Mutating a minibinder against an archaeal elongation factor 1 alpha-like protein

An arginine flanked by two isoleucines stood out in a loop of the binding site on translation elongation factor 1 alpha-like protein from Candidatus Nitrosotalea sp. TS. The rest of the site spanned helices, strands and further loops, and facing it was a 74-residue minibinder with four helices. All structures and outcomes were computed rather than measured, so every effect on binding was a prediction.

Target sequence: MMIKGTVVEQYKLVELSDLKKEMDSLEPVSHEGNARIPIDHCFDVKGVGTVILGKVAQGKIKAYDKLKLLPKGDEVVIKSIQMHDDPVEEAVSPARVGLAVKGIVSDDVQRGDQLCIGDEVTISQDIALDYLQNKFFKDNLTENQTFLVNIGLQTRAAKIVSLKPMKLSLNKPASFVKNDICVILKPESQTIRIVGSGQIIT

Starting binder: QYLSPEEVERMLDKVISYASSKSKALKLIRNIFDRIEDKEEAKEKFIDVLGLASYNMDIEAIAKLIDLGAKYLN

The two are predicted to dock like this:
């Protein structure tokens, strides 16, 4: 039995224009706390300097704030902030931002690095997970197996050093807070490429 | 009714950051992915989405997103 509202909901998403209209109705959800800004892209611009493209995942930033580039640890100063190509004096989560910065150049930055305020972010090559296997990934895991992992946008090679609890040794440091989510991947697989996920236990 | 790669990126970023309910976010992500013509693009993009979503979604939502991924990665 079809309900009139249900039919309208399906029709709204059948056309591309309906999907786009639904997207336009979304409203931002802010996350409180010290600023954490995952970096998607970084490049050097003549006449401007180093520009970071990222998202304010948590907190707020202002022009001239001092942040740390993690996991590397370099100090970074924001010179200016742009949102949608417009200059702004501040940005709050979940704003997508372009940051002109001092203290680093694009070669210092990798995708998935974070600009952070405060001291709550952990830097480590060793993580423990409250592990949940993907129900479609049927293989048993063994110690010393290697995978790729994503912690946010940070991609690392990881070796299983313990199964219970799940502990991984990363090929280089990652930056994270307790309960950040790690996704375990096997991208070379011909079948199931997502192994599982888990919250990081610290 | 396919989306350009630029539209896909922009729309997914907005859903992940802006959707107020996990159920609505999953529905919109599915609808966007169904409109990606290049299946190799869809596979790579889905893994990116998991990384991006992990900043804003809890572990239960990520597990549901992984279930959805079976359609696009398998």
């Amino acid at each position: 039995m079809m309900i009139k509202g249900t039919v309208v909901e399906q029709y709204k998403l059948v056309e591309l224009s309906d999907l786009k209209k639904e997207m336009d109705s979304l409203e931002p959800v802010s996350h409180e706390g010290n600023a954490r800004i995952p970096i998607d892209h970084c490049f050097d611009v003549k006449g401007v300097g180093t520009v970071i493209l990222g998202k304010v995942a948590q907190g707020k930033i202002k022009a001239y704030d001092k942040l740390k580039l993690l996991p590397k640890g370099d100090e970074v100063v924001i010179k200016s902030i742009q949102m949608h190509d417009d200059p702004v004096e501040e940005a709050v989560s979940p704003a997508r931002v372009g940051l002109a910065v001092k203290g680093i150049v694009s070669d210092d930055v990798q995708r998935g690095d974070q600009l952070c305020i405060g001291d709550e972010v952990t830097i480590s090559q060793d993580i423990a997970l409250d592990y949940l296997q993907n129900k479609f990934f049927k293989d048993n895991l063994t110690e010393n197996q290697t995978f790729l992992v994503n912690i946010g946008l940070q991609t690392r090679a990881a070796k299983i050093v313990s199964l219970k609890p799940m502990k991984l040794s990363l090929n280089k440091p990652a930056s994270f807070v307790k309960n950040d989510i790690c996704v375990i991947l096997k991208p070379e697989s011909q079948t199931i490429r997502i192994v599982g996920s888990g919250q990081i236990i610290t | 009714q396919y989306l350009s790669p630029e539209e896909v990126e922009r729309m997914l970023d907005k859903v992940i950051s802006y959707a107020s309910s996990k159920s609505k976010a999953l529905k919109l992500i599915r609808n966007i992915f169904d409109r990606i013509e290049d299946k190799e693009e869809a596979k790579e993009k889905f893994i990116d989405v998991l990384g991006l979503a992990s900043y804003n979604m809890d572990i239960e939502a990520i597990a549901k997103l992984i279930d959805l991924g079976a359609k696009y990665l398998n």

All mutations were in the binder. Each mutant was made from, and compared with, the running best, initially the starting design.

1. The mutant D13E, S17T, R35M, I59L scored below the running best. E13 moved its salt bridge from target K55 to R96, T17 lost the hydrogen bond to K55, and M35 could not replace arginine's bonds to the target backbone at L13 and V14. L59 kept the same partners. The polar losses may have added up.

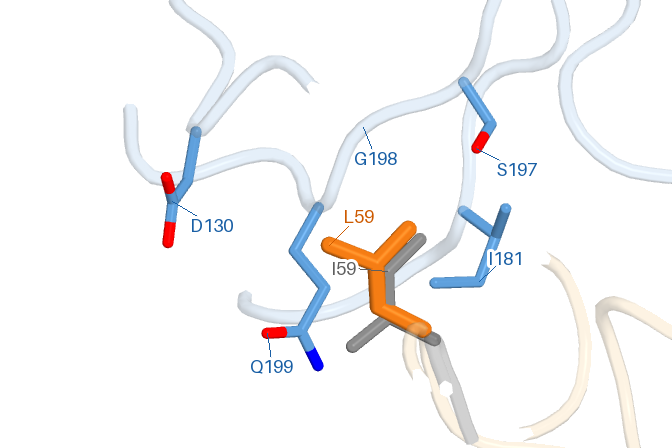
I59L beside target I181 and S197 to Q199, with the old side chain gray, the new one orange and target residues blue. Here and below, any dashes link polar atoms that lie close in one sampled model; the text goes by what most predictions agree on, which may be fewer bonds.

2. S17N, Y18I, I59Y and N74K together scored level with the running best. N17 still bonded to target K55, and K74 remained peripheral. Y59 added hydrogen bonds to target S197, while I18 gave up tyrosine's packing on target E27, P28 and P94. Gains and losses possibly cancelled.

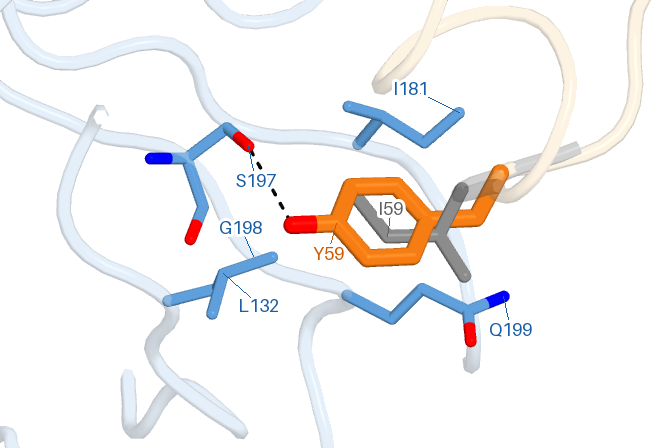
I59Y with target I181, S197, G198 and Q199.

3. With N31R, L50I, L52N and A63P, the design scored far below the running best. R31 formed salt bridges with target E15 and E22, but I50 lost target I194, and polar N52 only grazed target L153. P63 reached target L132, although proline, lacking an amide hydrogen, may have disturbed helix 4.

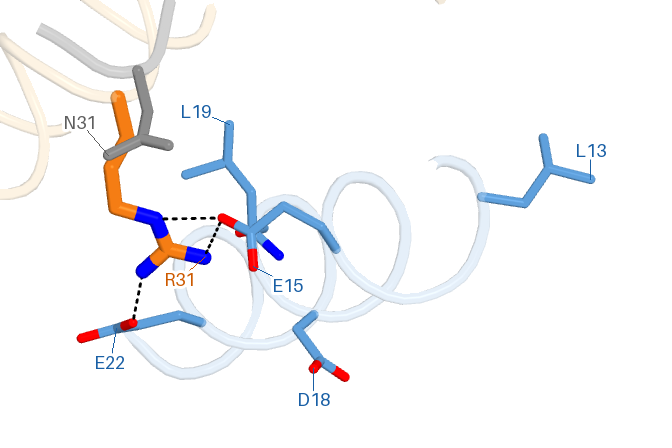
N31R near target L13, E15, L19 and E22.

4. Q1E, R35S, I62V and I66L left the score essentially unchanged. E1 and S35 lost their predecessors' hydrogen bonds to the target's L13 to L16 stretch, suggesting that these were dispensable here. V62 and L66 kept hydrophobic contact with target I181 and I194, respectively.

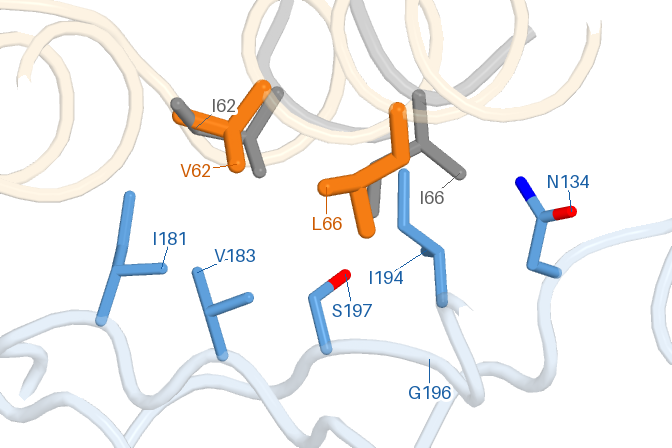
I66L and I62V with target I181, I194, G196 and S197.

5. Combining M11F, V15L, L52F and S54Y gave a mutant that scored far below the running best. F11 kept methionine's partners, L15 loosened against target M23, and F52 spread onto target D40 and K55. Y54 packed on target G152 but lost serine's bond to its backbone. Four larger side chains may have been too much for the fit.

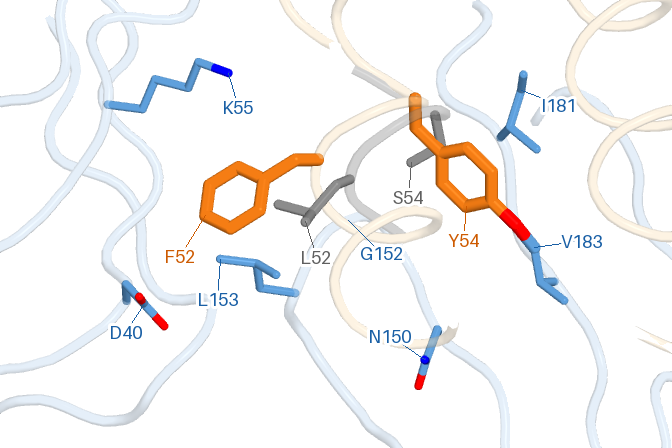
S54Y and L52F near target D40, K55, G152, L153 and I181.

6. Q1A, F46D, I59L and I66P also scored far below the running best. A1 lost its hydrogen bonds, D46 gained a salt bridge with target R193, and L59 and P66 kept their partners. The contacts hardly explained so large a drop; replacing an aromatic with a charge and placing proline inside helix 4 may have destabilized the binder.

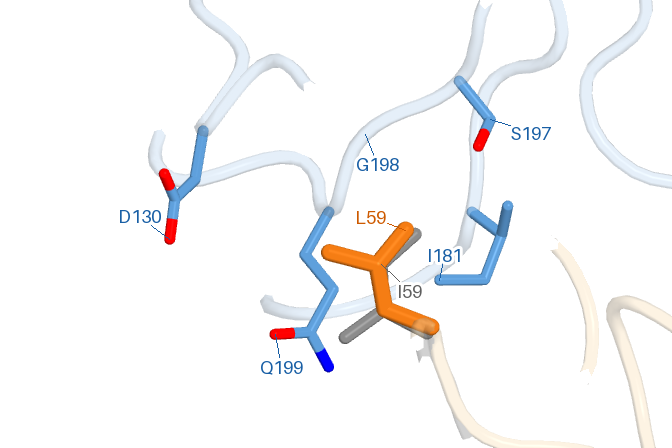
I59L against target I181, S197, G198 and Q199.

7. The pair E7W and K14V scored about even with the running best. W7 gave up the salt bridge to target K20 and found no stable partner. V14 still packed on target M23 but lost the bond to its backbone and contact with target L26. Neither polar interaction appeared essential.

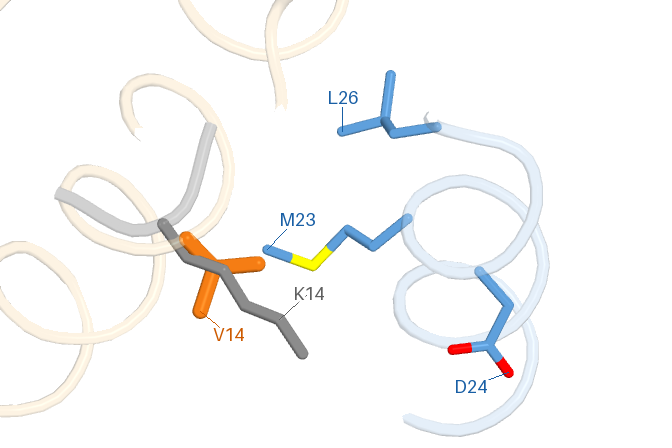
K14V beside target M23, D24 and L26.

8. No clear change in score followed M11E, K14R, V15F and A70W. E11 and F15 made only faint contact with the target helix carrying M23, while R14 gained a salt bridge to its D24, perhaps compensating. W70 rested on target F136, as alanine had.

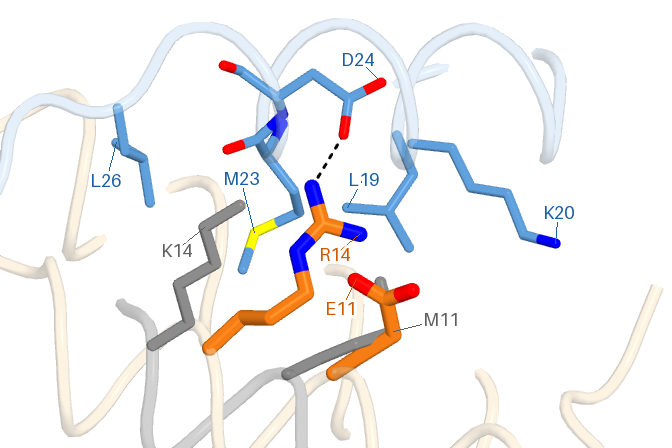
K14R and M11E along target L19, K20, M23 and D24.

9. A63R with L73E scored above the running best and replaced it. Alanine had scarcely reached target L132; R63 packed on it and hydrogen-bonded to target S197 and the D130 backbone. Leucine had only packed on target I194, whereas E73 formed a salt bridge with target R193 and bonded to the backbone of both residues. A carboxylate suits an arginine and backbone amides alike, but the two mutations shared the credit.

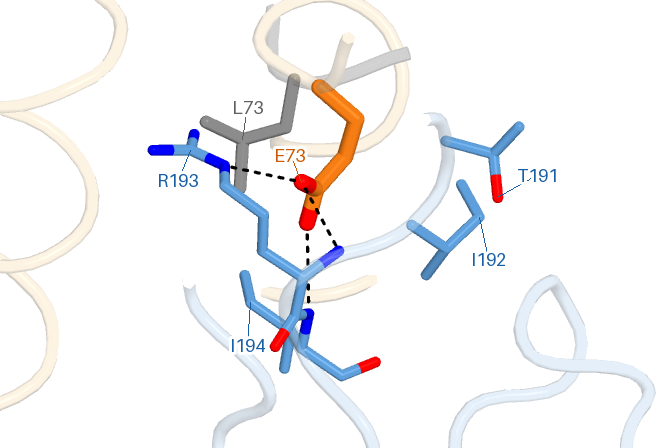
L73E at the target loop from T191 to I194.

10. E44A, I59N, D67E and E73Q scored below the new running best. A44 and Q73 each removed a salt bridge to target R193, and N59 lost packing on target I181 and G198. E67 stayed paired with target K135. Both the missing charges and the lost hydrophobic contact were plausible causes.

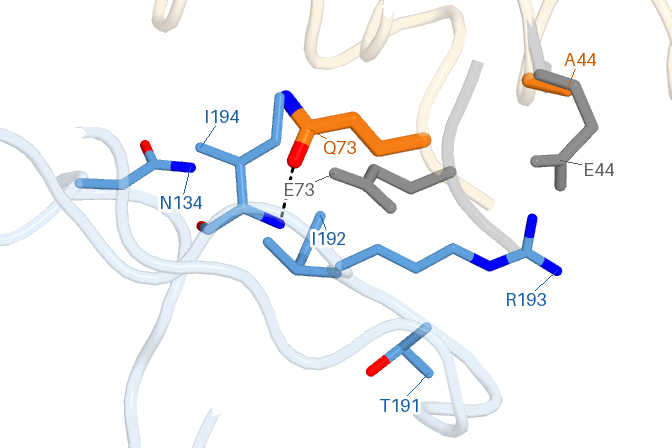
E73Q and E44A around target I192, R193 and I194.

11. The mutant A19M, R35H, N56M, I62L scored on a par with the running best. M19 firmed up contact with target L26, as M56 did with target K55 and A57. H35 added a bond to the target's V14 backbone, and L62 stayed on target I181. Binder L52 and Y55 lost contacts with target L153, possibly offsetting these gains.

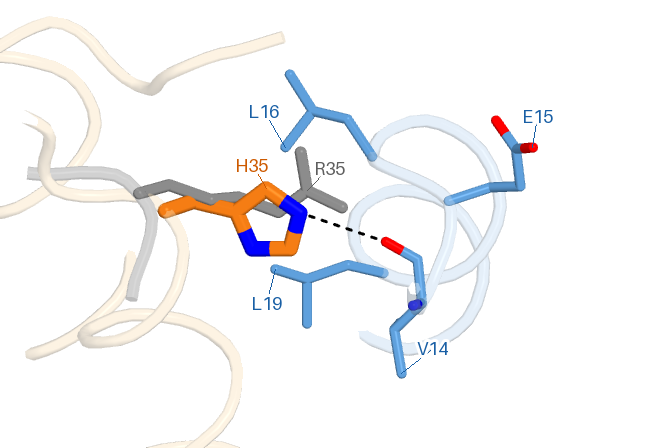
R35H beside target V14, E15, L16 and L19.

12. S17T and G69S made no appreciable difference to the score. Threonine retained serine's hydroxyl and, this time, its hydrogen bond to target K55, along with packing on target P94. S69 merely brushed target I194, where glycine had made no lasting contact.

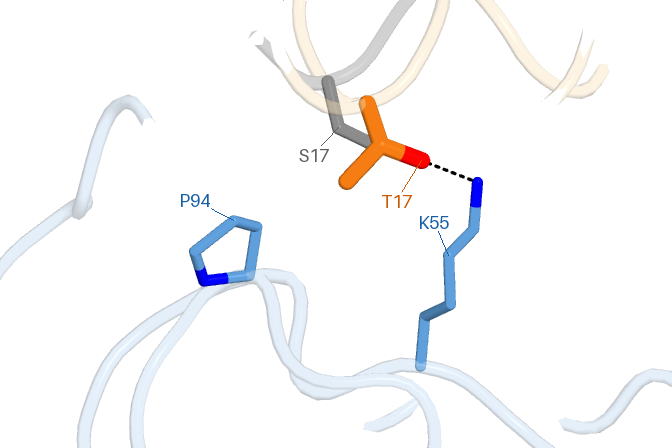
S17T with target K55 and P94.

13. Y18S, R30Y, S54T and N56F scored above the running best, and all four were carried forward. F56 packed on target K55, A57 and P94, where asparagine had made only glancing contacts. Y30 newly engaged target Y11 and L13, while T54 stayed on target I181. S18 retained only target L26, but binder S17 and A19 gained backbone-to-backbone bonds with target V29 and E27. Removing the tyrosine may have let the chains approach, although no mutation was isolated.

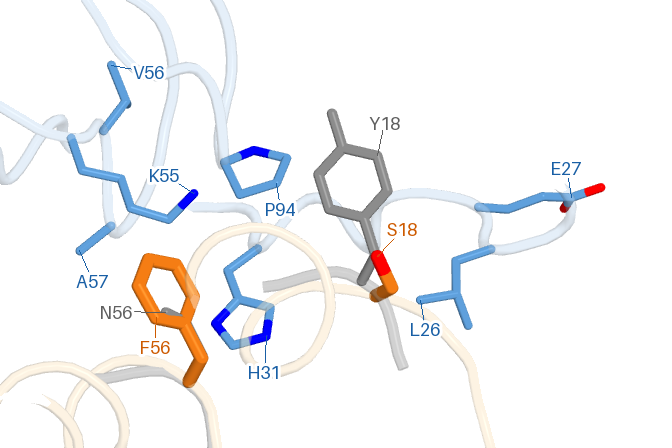
Y18S and N56F near target L26, E27, K55, A57 and P94.

14. With D13E and A70P, the score stayed near that of the running best. Aspartate had bridged target K55 and R96; E13 kept only R96. P70 added target I3 and I192 to its contact with F136. Proline was perhaps tolerated because it lay near the end of helix 4.

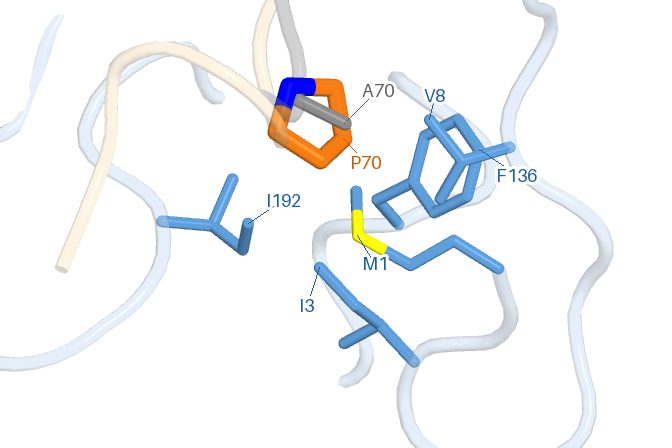
A70P with target I3, F136 and I192.

15. M11K, F56W, L68A and K71E together scored below the running best. W56 extended to target V29, H31 and V56, and E71 gained a bond to the target's V7 backbone. However, K11 lost target L19, and A68 largely withdrew from V7. The lost hydrophobic packing, or tryptophan's bulk, may have outweighed the additions.

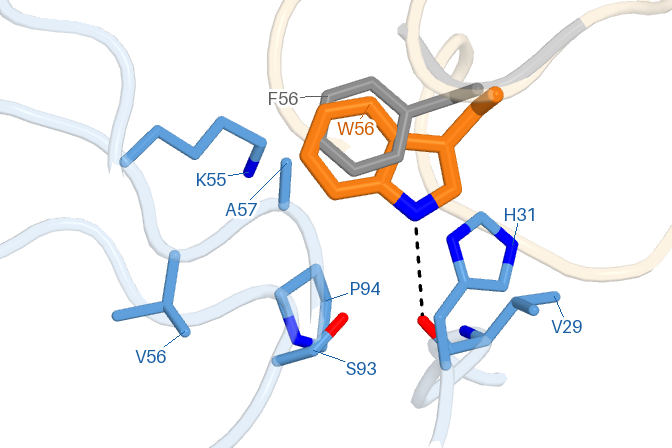
F56W among target V29, H31, K55, A57 and P94.

16. The combination D13Q, R35K, F46L, E73M scored below the running best. Q13 lost the salt bridges to target K55 and R96, and M73 lost all stable contact with the target's R193 loop. K35 kept its bond to target V14, and L46 stayed on target I194. Removal of the two carboxylates seemed the likeliest cause.

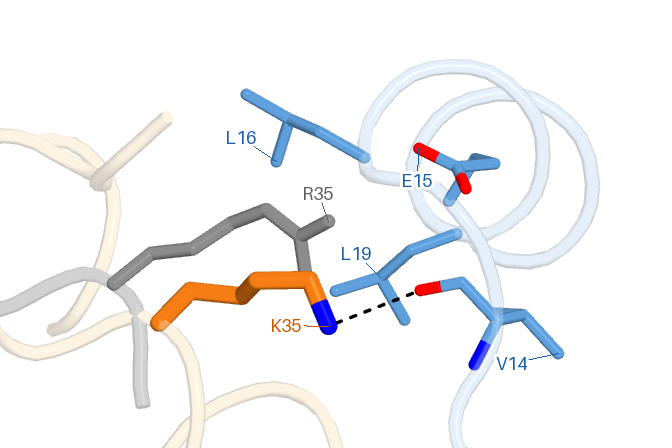
R35K beside target V14, L16 and L19.

17. D13W, K27N, N31W and F56D produced a mutant that scored below the running best. W13 and N27 forfeited salt bridges, the latter to target E22, and W31 lost asparagine's bonds to the target backbone at K12 and V14. D56 paired with target K55 and bonded to H31 but abandoned phenylalanine's packing, apparently too little return for these losses.

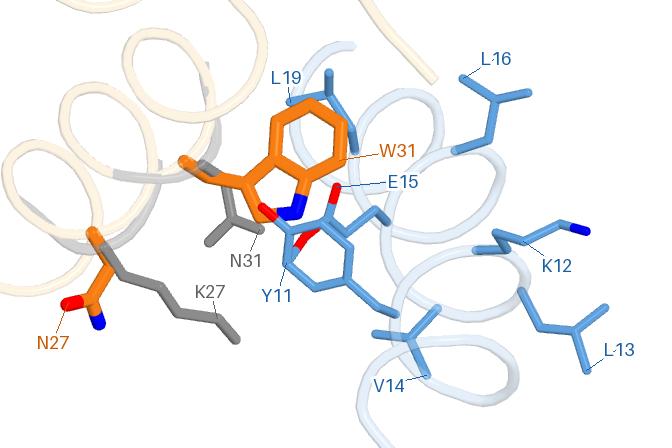
N31W and K27N near target K12, L13, V14 and L19.

18. I47E, D58K, I62Q and R63L scored far below the running best. E47 lost isoleucine's packing on target L185, R193 and I194, probably because a charge suited that largely hydrophobic patch poorly. L63 touched target I181 but could not make arginine's hydrogen bonds to target D130 and S197. Q62 stayed on I181, and K58 found no steady partner.

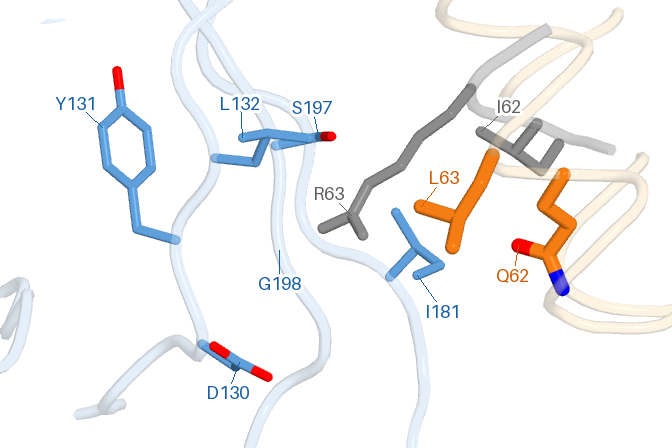
R63L and I62Q near target D130, L132, I181 and S197.

The best design was mutant 13, carrying Y18S, R30Y, S54T, N56F, A63R and L73E. It scored far above the starting design, and its interface was predicted with confidence.

Final binder: QYLSPEEVERMLDKVISSASSKSKALKLIYNIFDRIEDKEEAKEKFIDVLGLATYFMDIEAIRKLIDLGAKYEN

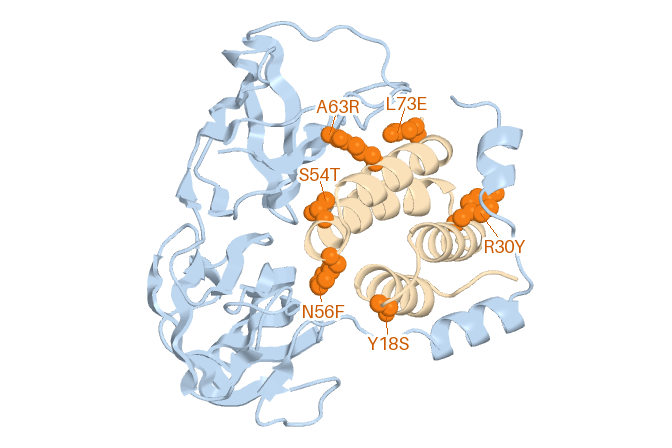
The final complex, with the target pale blue, the binder pale orange and side chains differing from the start as orange spheres.

Although mutations always came in groups, the predictions favored a consistent chemistry. The target's R193 loop was best met by acidic residues at binder positions 73 and 44, and target D130 and S197 by a long hydrogen-bond donor, arginine, at 63. Hydrophobic side chains at binder positions 47, 50, 52, 59, 62 and 66 covered target L153, I181, V183, L185 and I194. Around target K55 and R96, the predictions favored an acid at binder position 13 and phenylalanine at 56. Toward the target's N-terminus, they favored tyrosine at 30, asparagine at 31 and a small residue at 18, beside the backbone pairing.

The predictions disfavored neutralizing the acids at 13 and 73, making positions 47, 52 or 59 polar, enlarging 52 and 54 together, and placing proline at 63 or 66. Extra salt bridges or wider contacts did not by themselves ensure stronger predicted binding.